Scientist: A phenylalanine on one strand of the ATP synthase epsilon chain lies amid the site, with both helices of an 80-residue minibinder against it.

The target sequence is MKRAMAKSFKLEVITPERLFYEGEVEMVIVRTKLGYEGFMADHAWAVKLLDTGILRIKEAGAKDFKIASITGGFIDVADMVVVFTDAAEWPEEIDVERQKRKIKEAEERIKRAKQGTSELQLAQISLNKALNRMKVRSYYENRK

The starting binder is MRRRGGTRRERRRLRRLRRLKRQILEVIARYFAVKAAIRELEARGLGDSEEAKRLRAELDELEEKFSELAALRVAVHAEE

Predicted structure:
Amino acid sequence: MKRAMAKSFKLEVITPERLFYEGEVEMVIVRTKLGYEGFMADHAWAVKLLDTGILRIKEAGAKDFKIASITGGFIDVADMVVVFTDAAEWPEEIDVERQKRKIKEAEERIKRAKQGTSELQLAQISLNKALNRMKVRSYYENRK
Amino acid sequence: MRRRGGTRRERRRLRRLRRLKRQILEVIARYFAVKAAIRELEARGLGDSEEAKRLRAELDELEEKFSELAALRVAVHAEE
């Protein structure tokens, strides 16, 4: 039983600005409203909303997963799989100092925001995005 | 392999799937456009404006429409 014999499928990951990824993969893992879910070649057709989370990709024949940060969106599972996301970044693209500043700024906004306002929700979303990026970057740094 | 009036039914099914795919893509495109508009308003300090609130309500509507179209696409695909 060798993983090199596992079926593959085409995956695209698209943002409004670019085609972030295209390739043949054995598995993609994304965060849906129900938690992290994996999709493989024999999956049923589905379309699901995504939360901010870590995108994990197992390329055909690969031993390890590639990881990236994605900020919500949609996954369309059919003959091929397409992930549509508002933003996507590889670990190498994540500027740690920028994310630290965004975390501090979001925390200050949360402290000042009134309950039940759009400002509180936006600050919490910003914090979550920056924390997710830091987590992805941390995984990359630990590989070194 | 059996072939009957399936050519007409199959063409109709395929037209429905293509229409649904187009509708889903339109909803996705609008969703991201609305999110971009909200980001622009937030950058101008207008994140609590009535316009921003209306746009956020539109996002909720688009998510619901997306779910409806997605379910219909799955159902049409499963037709024999």
């Amino acid at each position: 039983m060798k993983r090199a014999m596992a079926k593959s499928f085409k995956l695209e990951v698209i943002t409004p600005e670019r085609l972030f990824y295209e390739g043949e993969v054995e598995m993609v893992i994304v965060r849906t409203k129900l938690g992290y879910e994996g999709f493989m070649a024999d999956h049923a057709w589905a379309v699901k909303l995504l939360d901010t989370g870590i995108l994990r990709i197992k390329e055909a024949g690969a031993k390890d997963f590639k990881i990236a940060s994605i900020t919500g969106g949609f996954i369309d599972v059919a003959d091929m799989v397409v992930v549509f996301t508002d933003a996507a970044e590889w670990p190498e693209e994540i500027d740690v100092e920028r994310q630290k500043r965004k975390i501090k700024e979001a925390e200050e906004r949360i402290k000042r925001a009134k309950q039940g306002t759009s400002e509180l929700q936006l600050a919490q979303i910003s914090l979550n995005k920056a924390l997710n990026r830091m987590k992805v970057r941390s995984y990359y740094e630990n590989r070194k | 392999m059996r072939r009957r009036g399936g050519t007409r039914r199959e063409r109709r099914r395929l037209r429905r799937l293509r229409r649904l795919k187009r509708q889903i893509l339109e909803v996705i495109a609008r969703y991201f456009a609305v999110k971009a508009a909200i980001r622009e308003l937030e950058a101008r300090g207008l994140g609590d404006s009535e316009e921003a609130k209306r746009l956020r309500a539109e996002l909720d509507e688009l998510e619901e429409k997306f779910s409806e179209l997605a379910a219909l696409r799955v159902a049409v695909h499963a037709e024999e």

Colleague: That is the target's Phe74. Every structure and outcome we discuss is a computed prediction, untested by experiment. Each mutant alters the binder and is compared with the incumbent, the best design so far.

Scientist: True or false: lysine 35 to histidine in the first helix, with histidine 77 to leucine in the second, would boost affinity.

Colleague: False; predicted affinity goes down. Lys35 originally lies against the target's Asp86, and His77 against its Trp45. The mutant cannot be placed reliably on the target. Losing a positive charge beside an aspartate may matter, but either substitution could be responsible.

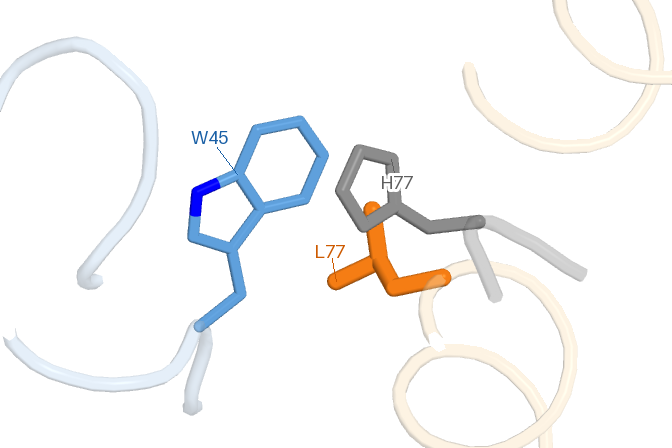
Histidine 77 to leucine is shown beside the target's Trp45, with the old side chain gray, the new one orange and target residues blue. In every panel, a dashed line is a polar contact in that particular model; the discussion ignores those that don't recur across predictions.

Scientist: Which way does affinity shift with phenylalanine 32 to leucine in the first helix and glutamate 63 to isoleucine in the second?

Colleague: Downward, by prediction. Phe32 spans the target's Pro16, Phe74, Phe84, Thr85 and Asp86, while Glu63 touches its Leu49. No dependable binding arrangement emerges. Leucine may cover that broad patch less well than a ring, though the pairing obscures the cause.

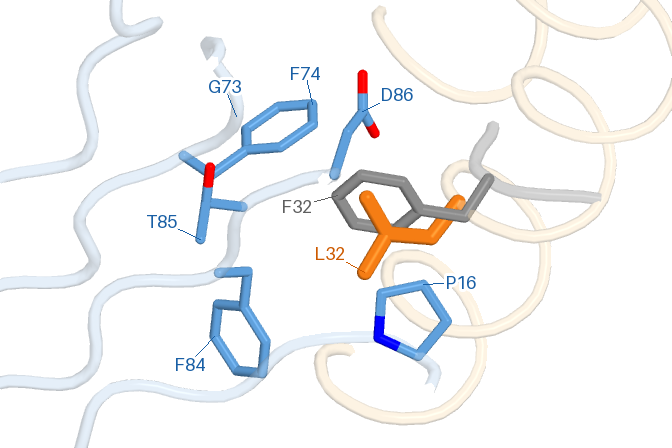
Phenylalanine 32 to leucine appears with the target's Pro16, Phe74, Phe84, Thr85 and Asp86.

Scientist: Would isoleucine 28 to leucine, in the first helix, help or hurt?

Colleague: It is predicted to hurt. Ile28 rests against the target's Phe74 and Phe84, whereas the mutant's placement is uncertain. These side chains are equally large but branch differently, so shape seems to matter here.

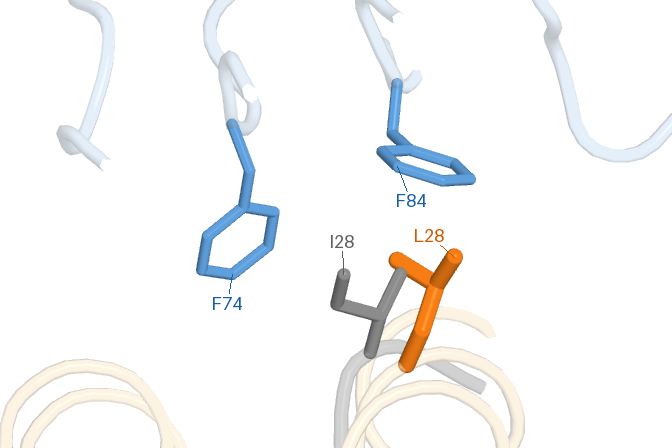
Isoleucine 28 to leucine is laid onto the earlier pose beside the target's Phe74 and Phe84.

Scientist: True or false: arginine 56 to tyrosine and glutamate 63 to arginine, both in the second helix, would strengthen binding.

Colleague: False; modelled affinity falls. Arg56 only grazes the target's Ser118, and Glu63 meets its Leu49. The pair removes one charge and reverses another, but without a trustworthy complex the contacts cannot explain the drop.

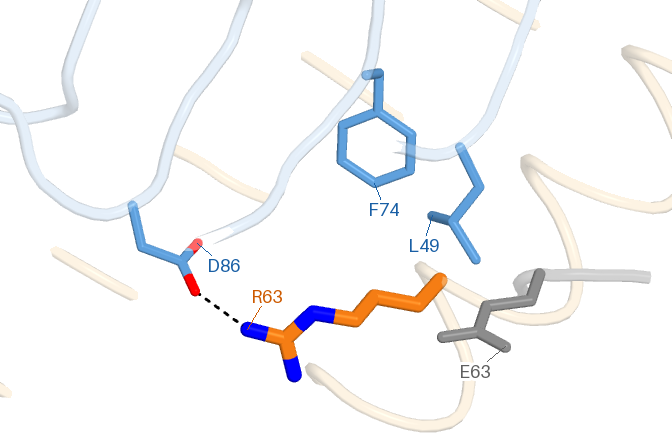
Glutamate 63 to arginine is shown near the target's Leu49, Phe74 and Asp86.

Scientist: Predict the direction for glutamate 63 to proline with alanine 70 to leucine, in that same helix.

Colleague: Downward; affinity likely drops. The original residues touch the target's Leu49 and Val47, respectively, and the mutant has no convincing fit. Proline could disrupt the helix, leucine could crowd Val47, or both.

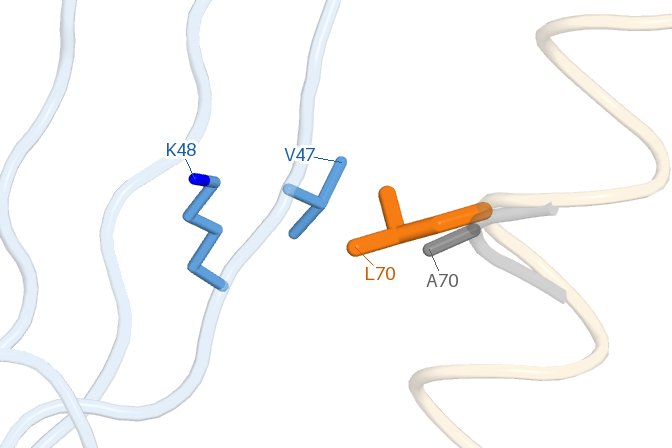
Alanine 70 to leucine is superimposed on the earlier pose near the target's Val47 and Lys48.

Scientist: Does phenylalanine 32 to asparagine, alone, help or hurt?

Colleague: It hurts predicted binding, and the binder's position becomes unclear. A small polar amide probably cannot replace a ring that covers the target's Pro16, Phe74 and Phe84.

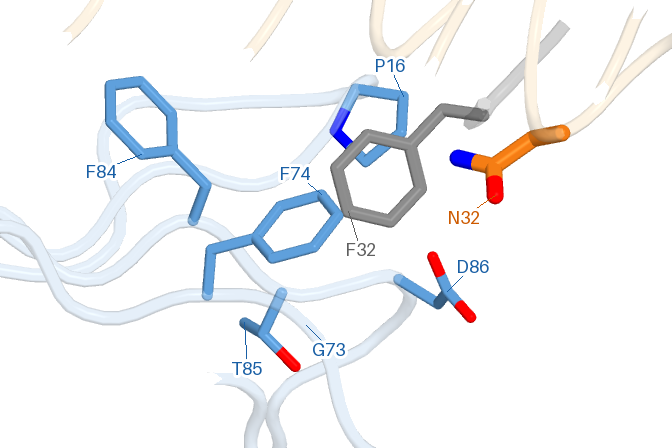
Phenylalanine 32 to asparagine is drawn among the target's Pro16, Phe74, Phe84, Thr85 and Asp86.

Scientist: True or false: isoleucine 28 to lysine with histidine 77 to glutamate would raise affinity.

Colleague: False; computed affinity declines, and no reliable complex forms. Both substitutions put charges where the binder meets target aromatics: Phe74 and Phe84 for Ile28, Trp45 for His77. Burying those charges could be costly, though their effects cannot be separated. The starting design remains the incumbent.

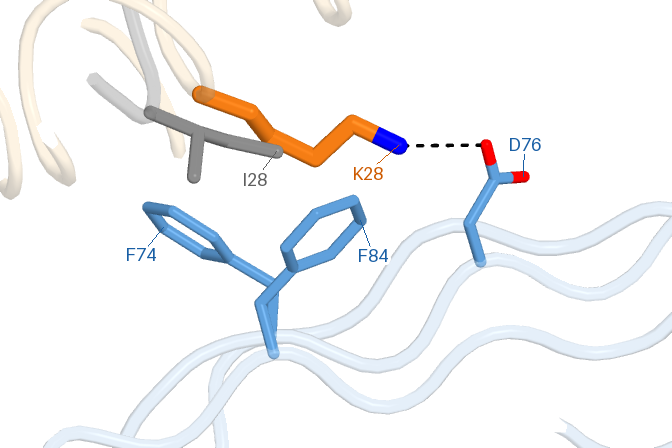
Isoleucine 28 to lysine is shown with the target's Phe74, Asp76 and Phe84.

Scientist: Where does tyrosine 31 to tryptophan, in the first helix, send affinity?

Colleague: Upward, according to the prediction. Tyr31 touches the target's Phe74; Trp31 keeps that contact and reaches its Gly73 too. Glycine has no side chain, so the larger ring system can plausibly lie close to the backbone there. This mutant becomes the incumbent.

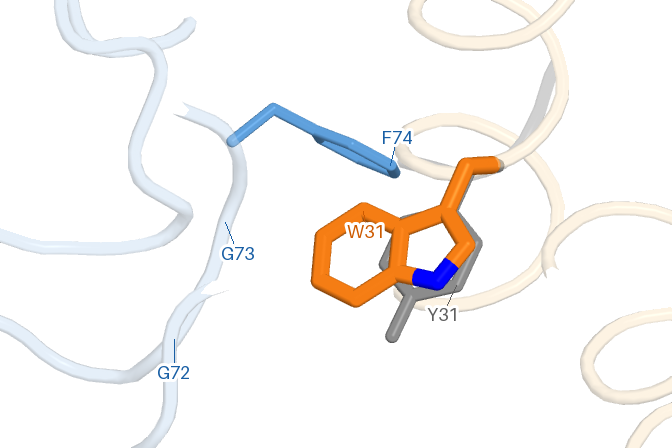
Tyrosine 31 to tryptophan appears beside the target's Gly72, Gly73 and Phe74.

Scientist: Would serine 67 to isoleucine with alanine 70 to glycine, in the second helix, help or hurt?

Colleague: They are predicted to help greatly. Ser67 has no lasting target contact, but Ile67 reaches the target's Leu49. Ala70 rests on the target's Val47, which Gly70 only brushes. Elsewhere, the binder's Trp31 and Lys35 gain contact with Asp86, and its Glu63 with Phe74. Its Glu42 leaves the target's Leu122, and its Asp48 loses a hydrogen bond to Ser118. Added nonpolar surface and reduced bulk may together reseat the helices. Neither substitution earns sole credit, and both carry forward.

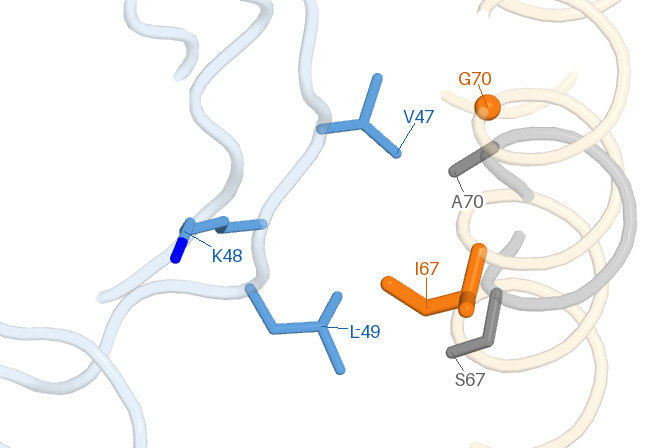
Serine 67 to isoleucine and alanine 70 to glycine are shown with the target's Val47, Lys48 and Leu49.

Scientist: True or false: isoleucine 28 to leucine would boost this incumbent's affinity.

Colleague: False; predicted affinity drops sharply. Leu28 keeps the target's Phe84 but loses Phe74. The binder's Leu17 also parts from the target's Trp45, and its Phe66 from Lys48. Isoleucine's branch near the backbone apparently suits touching both phenylalanines at once.

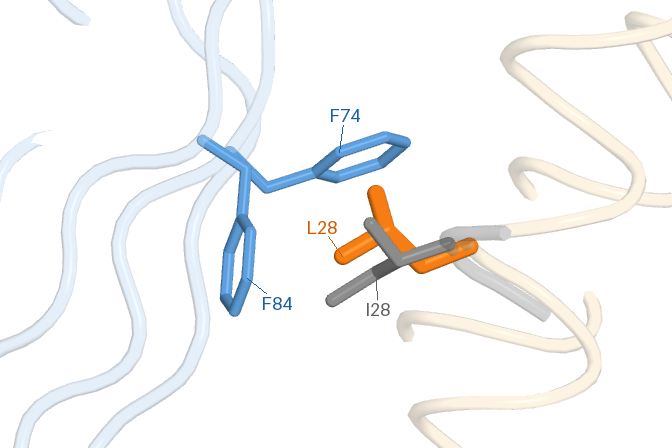
Isoleucine 28 to leucine is drawn against the target's Phe74 and Phe84.

Scientist: Which direction for phenylalanine 32 to serine?

Colleague: Steeply downward in the prediction. Phe32 now covers the target's Pro16, Phe84 and Thr85, and with serine the binder finds no settled placement. Such a short polar side chain presumably leaves that patch unfilled.

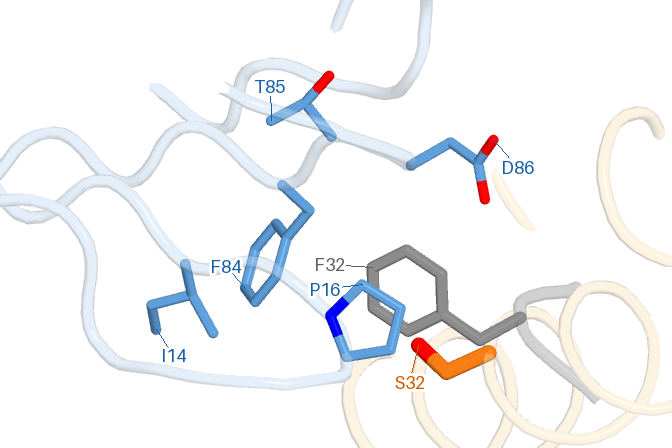
Phenylalanine 32 to serine appears with the target's Ile14, Pro16, Phe84, Thr85 and Asp86.

Scientist: Would tryptophan 31 to tyrosine, together with arginine 73 to tyrosine in the second helix, help or hurt?

Colleague: They hurt predicted binding badly. Trp31 touches the target's Gly73, Phe74 and Asp86, while Arg73 lies against its Trp45 and forms a salt bridge with its Asp76. The mutant's arrangement is unresolved. It undoes an earlier gain and removes a charge pair, so both substitutions may contribute.

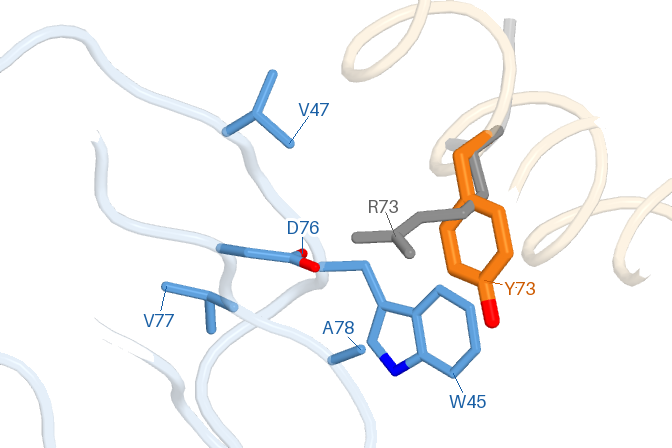
Arginine 73 to tyrosine is overlaid on the earlier pose near the target's Trp45, Val47 and Asp76.

Scientist: True or false: leucine 17 to isoleucine in the first helix, with leucine 72 to glutamate in the second, would improve affinity.

Colleague: True, modelled affinity goes up. Ile17 touches the target's Trp45 just as Leu17 does, and binder residue 72 makes no consistent target contact either way. The contacts do not explain the gain, but both substitutions join the incumbent.

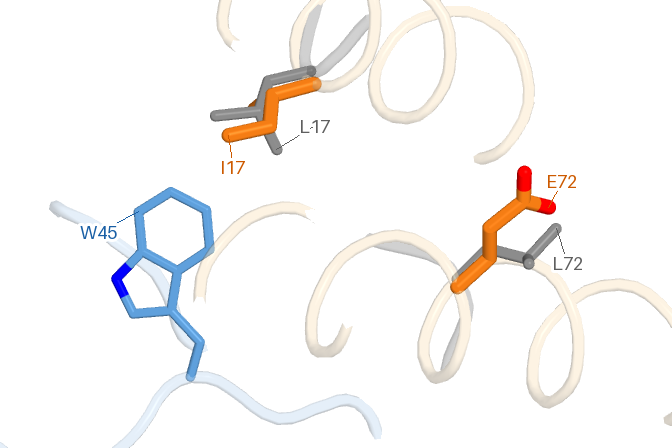
Leucine 17 to isoleucine and leucine 72 to glutamate are shown, along with the target's Trp45.

Scientist: Predict the shift for phenylalanine 66 to alanine, in the second helix.

Colleague: Upward; affinity likely rises. Phe66 touches the target's Val47, Lys48, Leu49 and Phe74, and Ala66 retains only Phe74. However, the binder's Ile24 now reaches Val47, and its Asp48 hydrogen-bonds to the backbone of Ser118. Its Lys35 forms a salt bridge with Asp86 and escapes the like charge of the target's Lys129. The binder's Trp31 does lose Asp86, and its Ile67 loses Leu49. I infer that removing the ring lets the binder settle better overall. This is the new incumbent.

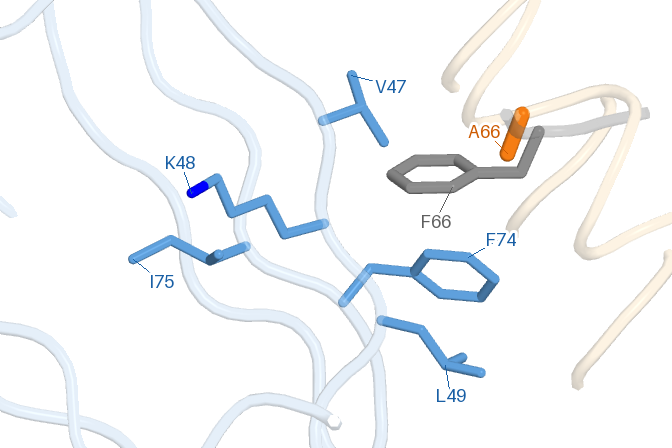
Phenylalanine 66 to alanine is drawn beside the target's Val47, Lys48, Leu49 and Phe74.

Scientist: Do phenylalanine 32 to aspartate and isoleucine 67 to serine help or hurt?

Colleague: They are expected to hurt severely, leaving no credible binding geometry. Phe32 contacts the target's Pro16, Phe84, Thr85 and Asp86, while Ile67 now just skims its Val47. Aspartate would remove the ring and put a negative charge near Asp86. That is the likelier cause, although it is not isolated.

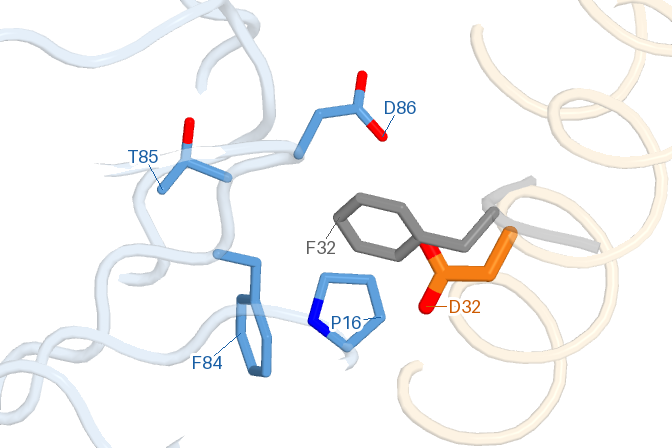
Phenylalanine 32 to aspartate is placed on the earlier pose with the target's Pro16, Phe84, Thr85 and Asp86.

Scientist: True or false: arginine 3 to proline, in the binder's opening loop, would boost affinity.

Colleague: False; predicted affinity stays about level. Neither residue keeps contact with the target, and proline here probably disturbs no helix. The incumbent stands.

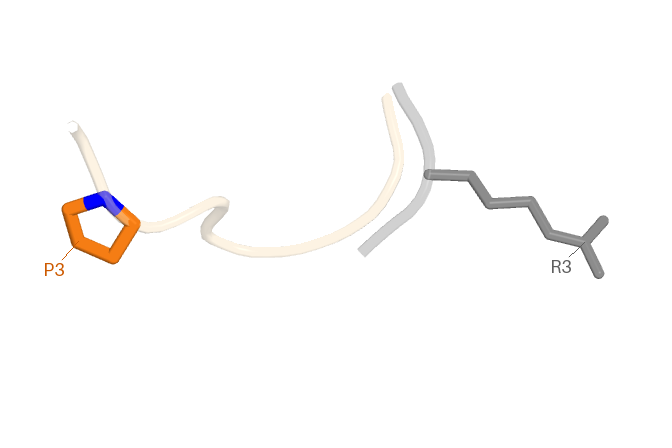
Arginine 3 to proline is shown with the old binder laid onto the new pose and no target residue close enough to draw.

Scientist: Which way does arginine 18 to glutamate, in the first helix, move affinity?

Colleague: Neither direction; affinity is likely about unchanged. Neither side chain engages the target steadily. The binder's nearby Lys21 loses its salt bridge to the target's Asp76, apparently at little net cost. The substitution is not kept.

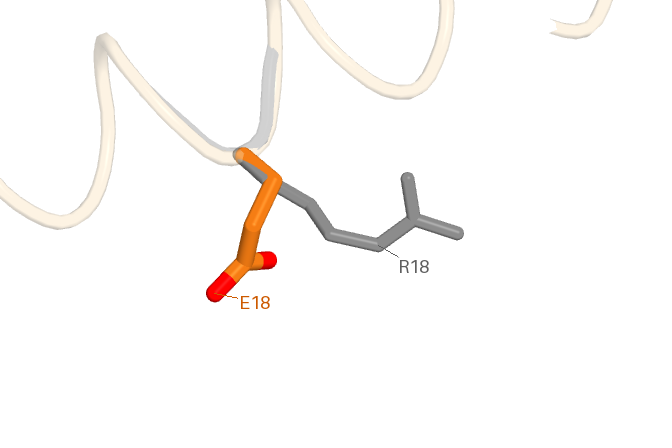
Arginine 18 to glutamate is shown with no target residue near enough to appear.

Scientist: Would arginine 73 to glutamate help or hurt?

Colleague: It hurts substantially, by prediction. Glu73 still touches the target's Trp45, but the salt bridge with Asp76 gives way to two neighboring negative charges. The binder's Ile24 loses Val47, while its Ile67 gains contact with Val47 and Lys48. Those gains seem unable to offset the lost attraction and added repulsion.

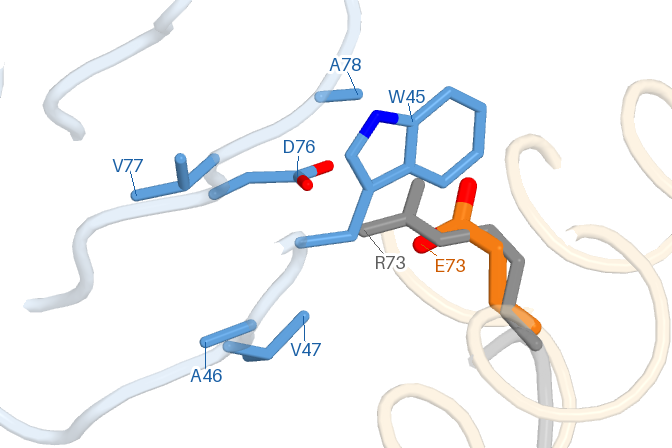
Arginine 73 to glutamate appears with the target's Trp45, Val47 and Asp76.

Scientist: Which design comes out best overall?

Colleague: The one carrying Ile17, Trp31, Ala66, Ile67, Gly70 and Glu72. Its interface is modelled with confidence, and its predicted binding is far better than the starting design's.

Its sequence is MRRRGGTRRERRRLRRIRRLKRQILEVIARWFAVKAAIRELEARGLGDSEEAKRLRAELDELEEKAIELGAERVAVHAEE

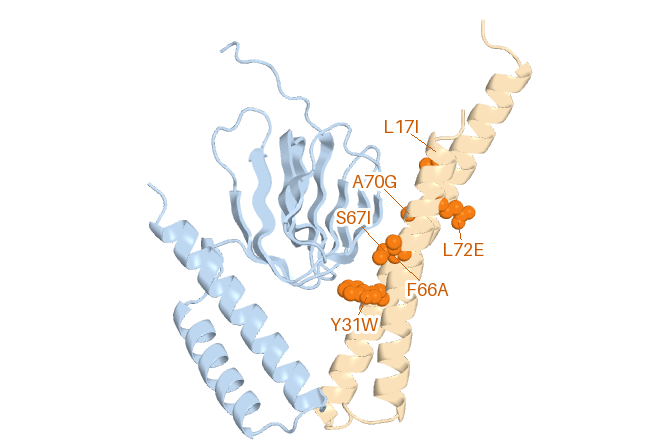
The whole final complex has the target in pale blue, the binder in pale orange and the side chains that differ from the start as orange spheres.

Scientist: So what does this target want from a binder?

Colleague: The predictions favor a closely fitted nonpolar core from the first helix: Ile28 against the target's Phe74 and Phe84, Trp31 over its Gly73 and Phe74, and Phe32 across its Pro16 and Phe84. On the second helix, they favor a small Ala66 and the combination of Ile67 with Gly70.

Around that core, they favor positive side chains facing the target's aspartates, most clearly Arg73 at Asp76, with Lys35 at Asp86. The binder's Ile17, Arg73, Val74 and His77 surround the target's Trp45, and its Asp48 hydrogen-bonds to Ser118, though not all of these are individually probed. The predictions argue against leucine at binder position 28, small polar residues at 32, a bulky ring at 66 and a negative charge at 73.